Designing a minibinder for a Nitrospirota response regulator

The target was a response regulator from Nitrospirota, or possibly one domain of it.

Target sequence: MKKILIADDEVPIRLLIHSTLESEEYHIIESENGPDTVAKCLEERPDLLILDLMMPGISGEEVCKKVRSDLRTKAIPIIILTGRGKLSENEAKSFDANVYLTKPFSPLELLDCVSKILTRKK

Starting binder: MSSNEKLAKKFVKILKLYRAIVMGAIYKLKGGDEFTEEDEEFFKELAESFGFTPEEIKEVLDKVDDEELKEEVKEELEKTKETFDELDELLKKR

Here is the predicted structure of the unmutated complex.
Amino acid sequence: MKKILIADDEVPIRLLIHSTLESEEYHIIESENGPDTVAKCLEERPDLLILDLMMPGISGEEVCKKVRSDLRTKAIPIIILTGRGKLSENEAKSFDANVYLTKPFSPLELLDCVSKILTRKK
Amino acid sequence: MSSNEKLAKKFVKILKLYRAIVMGAIYKLKGGDEFTEEDEEFFKELAESFGFTPEEIKEVLDKVDDEELKEEVKEELEKTKETFDELDELLKKR
């Protein structure tokens, strides 16, 4: 069972993402702020972090940097959720994220993105 | 239950959640609670974050054999659209 951490400070958004990803194959854990997200990456060692940069204060950017800087968490795949036009090419490279999903995205896009990252090679 | 039926049930669940969230906004606008600038920004982002395209809906419906489930998806989609239209009308009056 793959463990997925959803980091977003908006309760309704977390519920929508949680409901989209709900499956017998996934164990979902949630976080509502940057420091808690970093702590849970260390404690839970999730197989995937879904990280919304649209949080106030751009704390998602700091979370990504912290996760990538620690040997225990740097290998965790990260999907960054970002608004259209809010992430330049240089900013994308600086995050060292695995996938960037631009809003608006559909439940199907999110499911496909997550499945591709968590599916083993054929 | 097939993977297509599971996906269709996810759509129904997501549509119901989306509608409930937007109904909260409508409640505030009709004098239940204060509707702040933060609320307005949030609902704008919500609308931009979880779009459902006609193509995605058609793709899901075409793969489902259960006619009751197909009708449930169509009903929830229509209710959700109506709820967003009501929100739009209330926001234009501000």

All the structures and binding outcomes here came from computer models, and none was measured.

Trial 1. L46M+E48H+G51S was predicted to leave binding about the same. In the binder's second helix, M46 rested against the target's I13 and L16, which leucine had only grazed, and S51 made a backbone hydrogen bond with target F105. H48 stayed as marginal as the glutamate it replaced. The added contacts brought no clear benefit, so the starting design stayed.

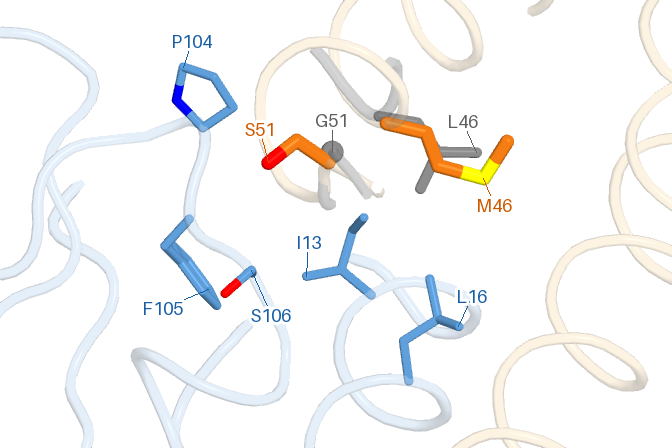
G51S and L46M near target I13, L16 and F105, with old side chains in gray, new ones in orange and target residues in blue. Throughout, dashed lines are the polar contacts of just the one model drawn; the text goes by what most predictions agree on, which may be fewer bonds.

Trial 2. E45K was predicted to weaken binding. The swap reversed a charge in the second helix, and the variant could not be placed reliably on the target. Since E45 had made no lasting contact, the old interface did not explain the loss. The starting design was kept.

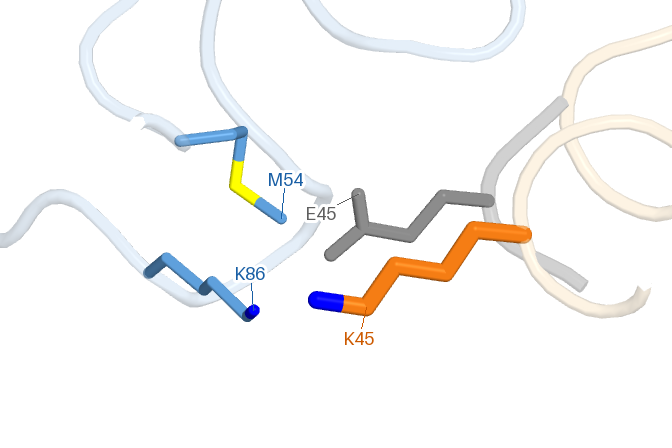
E45K, laid onto the earlier design's pose, with target M54 and K86.

Trial 3. With I21W+L46A+F52L, the design was expected to be a much weaker binder. I21, in the first helix, had sat against the target's P12 and L16. In the second helix, L46 had brushed target I13 and L16, and F52 had leaned on target P107. No dependable complex emerged. Tryptophan may have crowded its site while the smaller residues left gaps, but the effects could not be separated, and all were dropped.

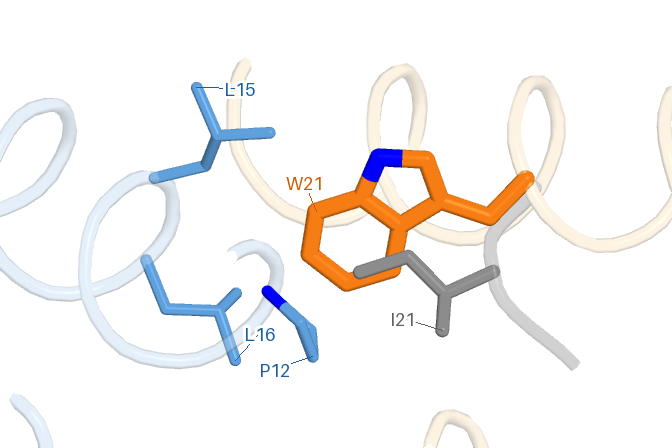
I21W beside target P12, L15 and L16.

Trial 4. I14T+L46Q+E59D was predicted to weaken binding sharply. I14 had reached from the first helix to the target's S19, T20 and P107, whereas L46 and E59 had made only glancing contacts. The variant's position on the target was uncertain. Putting polar side chains in place of I14 and L46 plausibly eroded the hydrophobic face, though no swap was isolated. The starting design remained.

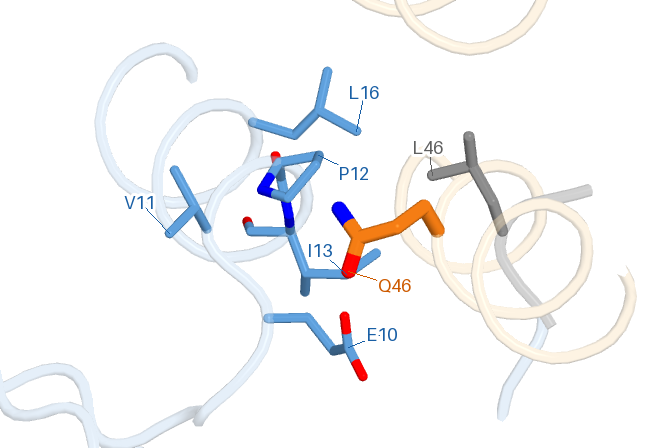
L46Q, laid onto the earlier design's pose, near target P12, I13 and L16.

Trial 5. I21V on its own was expected to give a weaker binder. Isoleucine had covered the target's P12 and L16, and with valine no reliable arrangement was found. Valine is shorter by just one carbon, which suggested that this nonpolar patch needed isoleucine's full reach. I21 stayed.

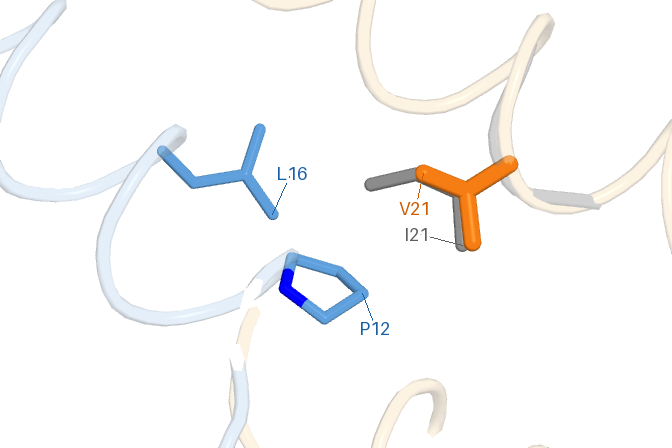
I21V next to target P12 and L16.

Trial 6. For F11I+F50V+E56V, little change in binding was predicted. I11 lost phenylalanine's contact with target L108, and V56 gave up glutamate's hydrogen bond to target S106. V50 withdrew from the target's I13, L16, I17 and F105, and the binder's S49 lost its backbone bond to F105. Perhaps in compensation, the binder's F42 reached target I13, and its E48 and S49 met target P104. The swaps were not kept.

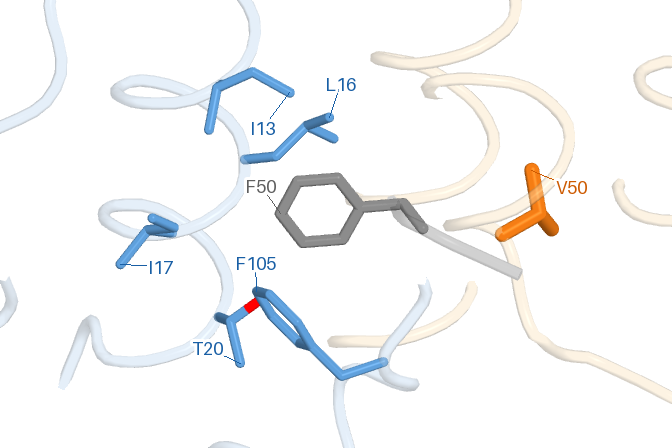
F50V with target I13, L16, I17 and F105.

Trial 7. F50M was predicted to weaken binding. The ring had lain against the target's hydrophobic I13, L16, I17 and F105, and the methionine variant had no trustworthy placement. Lost bulk seemed an incomplete explanation, because the still smaller valine had been tolerated alongside other swaps in trial 6. F50 was retained.

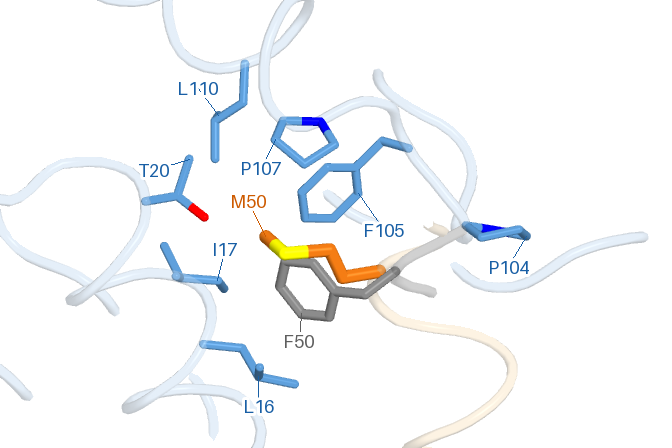
F50M among target L16, I17, F105 and P107.

Trial 8. Y18L was expected to bind about as well as the starting design. Like tyrosine, leucine met the target's L16 from the first helix, so this contact apparently needed nonpolar surface more than a ring or hydroxyl. The binder's K10 also gained a hydrogen bond to the backbone of target S19, and its F50 reached target P107. With no clear gain, Y18 stayed.

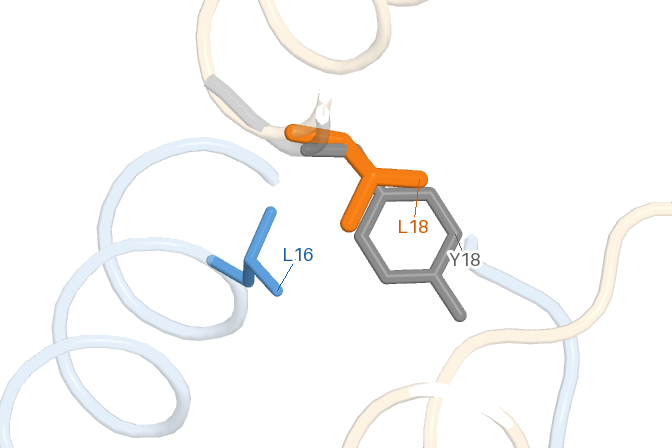
Y18L against target L16.

Trial 9. S3Y+S49Y+F52N was predicted to strengthen binding. In the second helix, S49 had touched target K103 and bonded to the backbone of F105. Y49 lacked that bond but spread across the target's I13, K103, P104 and F105. Position 3 made no stable contact before or after, and N52 gave up target P107. The binder's K10 gained target L111 and its E48 gained P104, while its F50 left L16 and I17 and its F42 left E10. The broad tyrosine ring was the likeliest source of the gain, although it was not tested alone. All three swaps went into the best design so far.

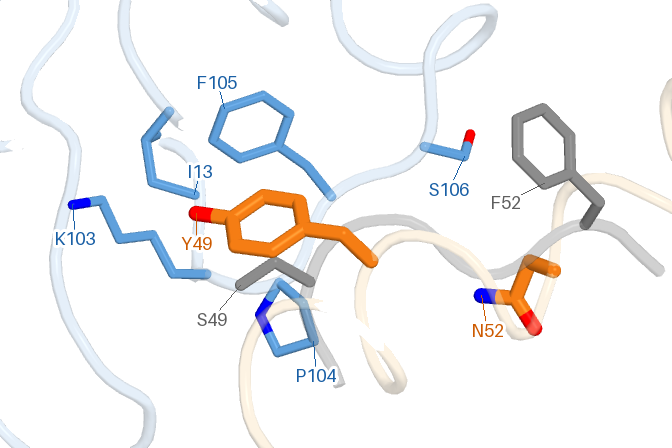
S49Y and F52N, with the old binder laid onto the new pose, near target I13, K103, P104 and F105.

Trial 10. L17F+G31N+E45K was expected to make a weaker binder than the best design so far. In the first helix, L17 had touched the target's L15 and L16, whereas F17 touched L15 and S19. Position 31, in a loop, stayed out of contact. K45 turned a like-charge approach to target E10 into a salt bridge, but the binder's E56 lost a hydrogen bond to the backbone of target L108. An attractive charge pair was evidently not enough, and the set was discarded.

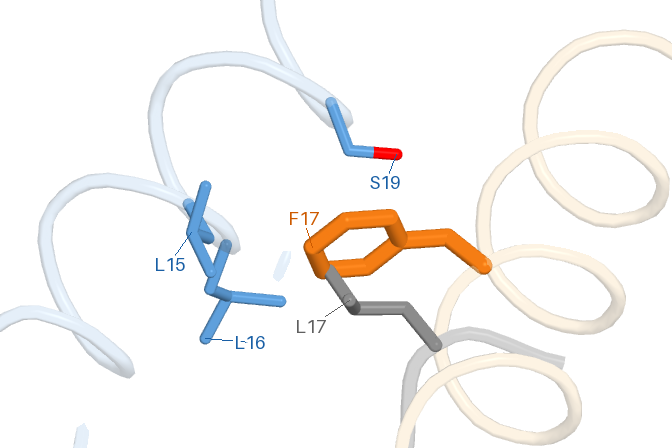
L17F beside target L15, L16 and S19.

Trial 11. F11M+L17Y+E45Y was predicted to weaken binding greatly. M11 preserved the contacts with target P107 and L108, Y17 traded target L16 for S19, and Y45 lay against target L16 and K103. The whole binder shifted, and its Y49 left the target's I13, K103 and P104 for L16 and a hydrogen bond to T20. That displacement may have accounted for the loss. None of the swaps was kept.

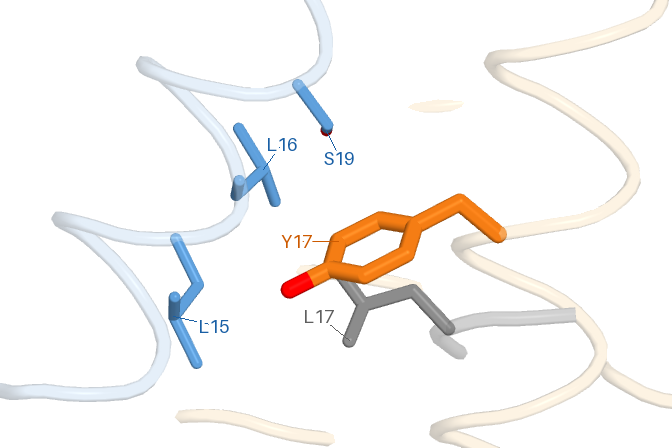
L17Y with target L15, L16 and S19.

Trial 12. A weaker binder was expected from L7K+L17F+R19Q, all in the first helix. K7 exchanged leucine's contact with target L108 for a salt bridge to D112, which the binder's Y3 also hydrogen-bonded. F17 added target P12 to L15 and L16, and position 19 remained out of contact. However, the binder's F11 lost target P107 and its E56 lost L108. The new polar bonds seemingly did not repay the lost packing, and the best design so far stood.

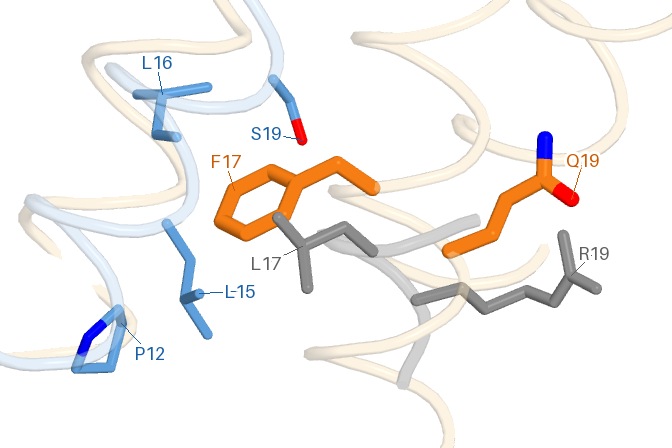
L17F and R19Q, with target P12, L15, L16 and S19.

Trial 13. F42Y was predicted to make little difference to binding. In the second helix, phenylalanine had contacted the target's P12 and I13, while tyrosine held only P12. The added hydroxyl found no hydrogen-bond partner on the target, and F42 stayed.

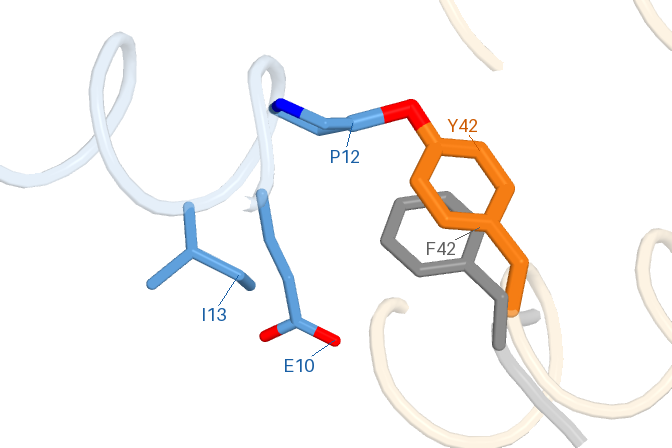
F42Y near target E10, P12 and I13.

Trial 14. L46F was predicted to strengthen binding. Leucine had only skimmed the target's I13 and L16, but phenylalanine settled against I13. The binder's F42 regained target E10, its Y49 reached target L16, and its E45 no longer sat close to the like charge of E10, although its E56 lost the backbone bond to target L108. The ring probably filled the space beside I13 better than leucine or the flexible methionine of trial 1. F46 joined the best design so far.

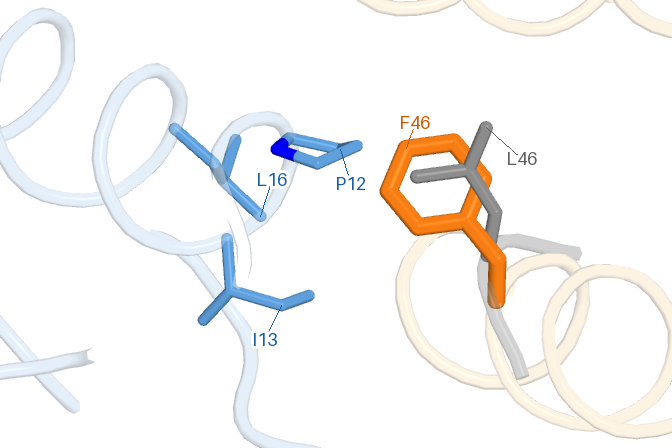
L46F beside target P12, I13 and L16.

Trial 15. L7W+F42Q+E48R was expected to yield a far weaker binder. W7 extended leucine's contact with target L108 to P107 and L111, and R48 touched target P104 as glutamate had. Q42 kept target P12 but lost E10 and I13. Removing the ring from that largely nonpolar patch was a plausible cause, though the other swaps could have contributed. All were dropped.

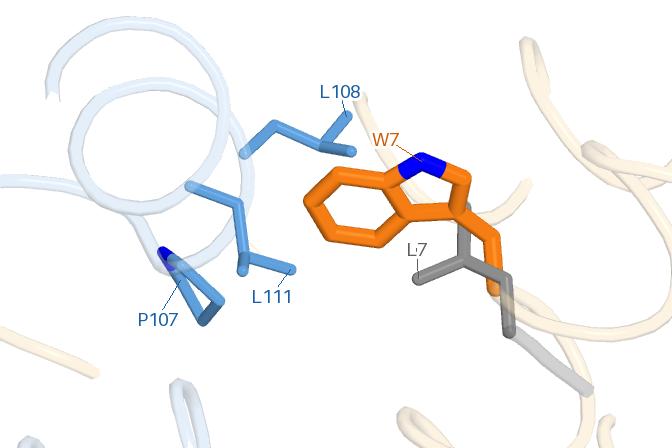
L7W against target P107, L108 and L111.

Trial 16. L7K, now alone, was predicted to weaken binding. Lysine still touched target L108, and the binder's Y3 gained a hydrogen bond to target D112. As in trial 12, though, the binder's F11 lost target P107 and its E56 lost L108. A charged side chain here appeared to loosen the neighboring packing, so L7 was kept.

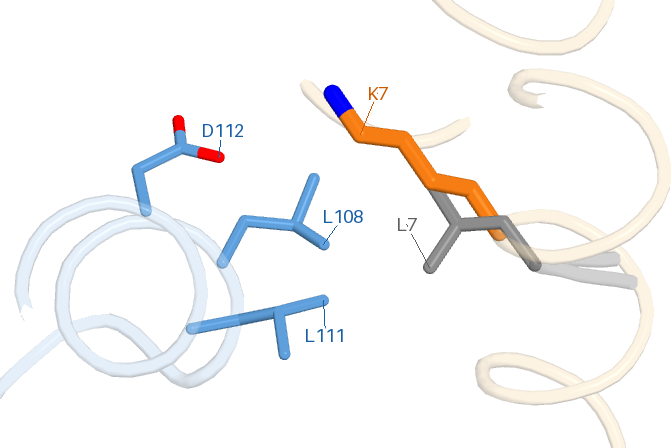
L7K with target L108, L111 and D112.

Trial 17. A large weakening of binding was predicted for F11W+L17M+E56Y. W11 held the target's P107 and L108 as phenylalanine had, but M17 kept only L15 and lost L16. Y56 gave up both the hydrogen bond to target S106 and the contact with L108. Either loss may have mattered, although the bond had been dispensable in trial 6. The best design so far was unchanged.

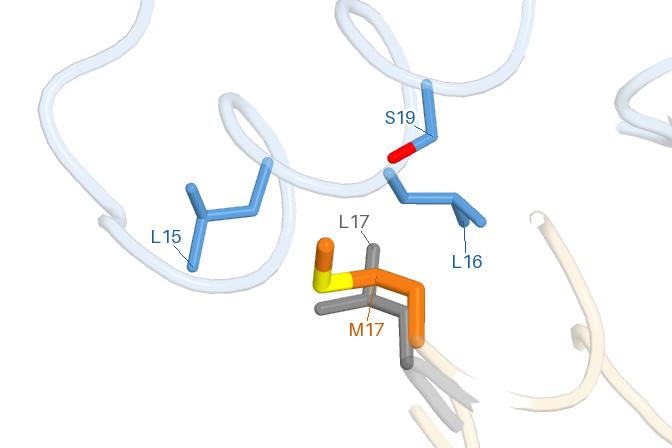
L17M near target L15, L16 and S19.

Trial 18. F42Y, this time with F46 present, was expected to give a weaker binder. Tyrosine kept the target's E10 and P12 but again lost I13. The same swap had been neutral in trial 13, so its cost seemed to depend on the neighboring residue, for reasons the contacts left unclear. F42 stayed.

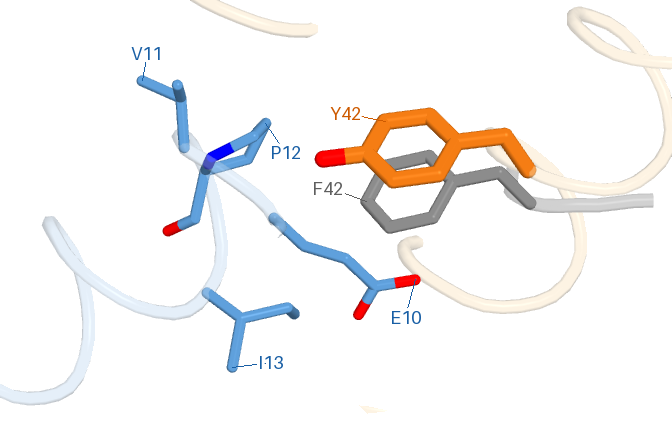
F42Y with target E10, V11, P12 and I13.

The best design overall came from trial 14 and carried S3Y+L46F+S49Y+F52N. It was predicted to be a much stronger binder than the starting design, with a confidently modelled interface.

Final binder: MSYNEKLAKKFVKILKLYRAIVMGAIYKLKGGDEFTEEDEEFFKEFAEYFGNTPEEIKEVLDKVDDEELKEEVKEELEKTKETFDELDELLKKR

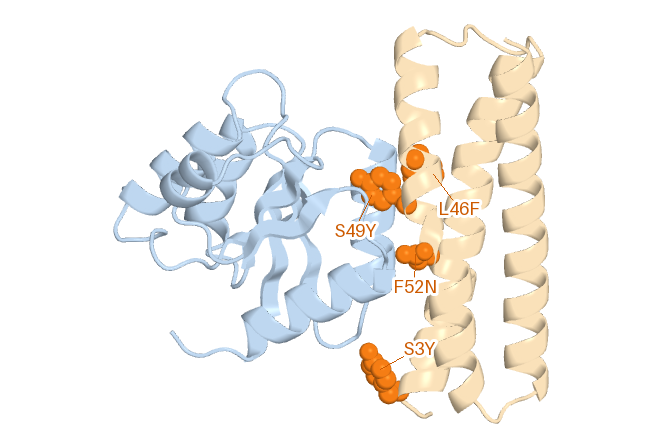
The final complex, with the target in pale blue, the binder in pale orange and side chains that differ from the start as orange spheres.

For this target, the predictions favored broad nonpolar coverage from two helices. The binder's second helix did best with aromatic rings: F42 over the target's P12 and I13, F46 against I13, and Y49 spanning I13, L16 and K103 to F105. Its first helix supplied hydrophobic side chains, with I21 on target P12, L17 and Y18 on L16, I14 on S19, T20 and P107, and L7 and F11 on L108. Leucine served about equally at position 18. Polar support came from the binder's K10, bonded to the backbone of target T20 and E22, and its E56, bonded to target S106.

The predictions argued against shortening the binder's I21, placing lysine at 7 or 45, using methionine at 50, or adding a hydroxyl at 42 once F46 was present. Every variant that replaced L17 also fared worse, though always with other swaps. Overall, the models favored close hydrophobic packing around the target's I13, L16 and L108, and variants that added salt bridges did not come out ahead.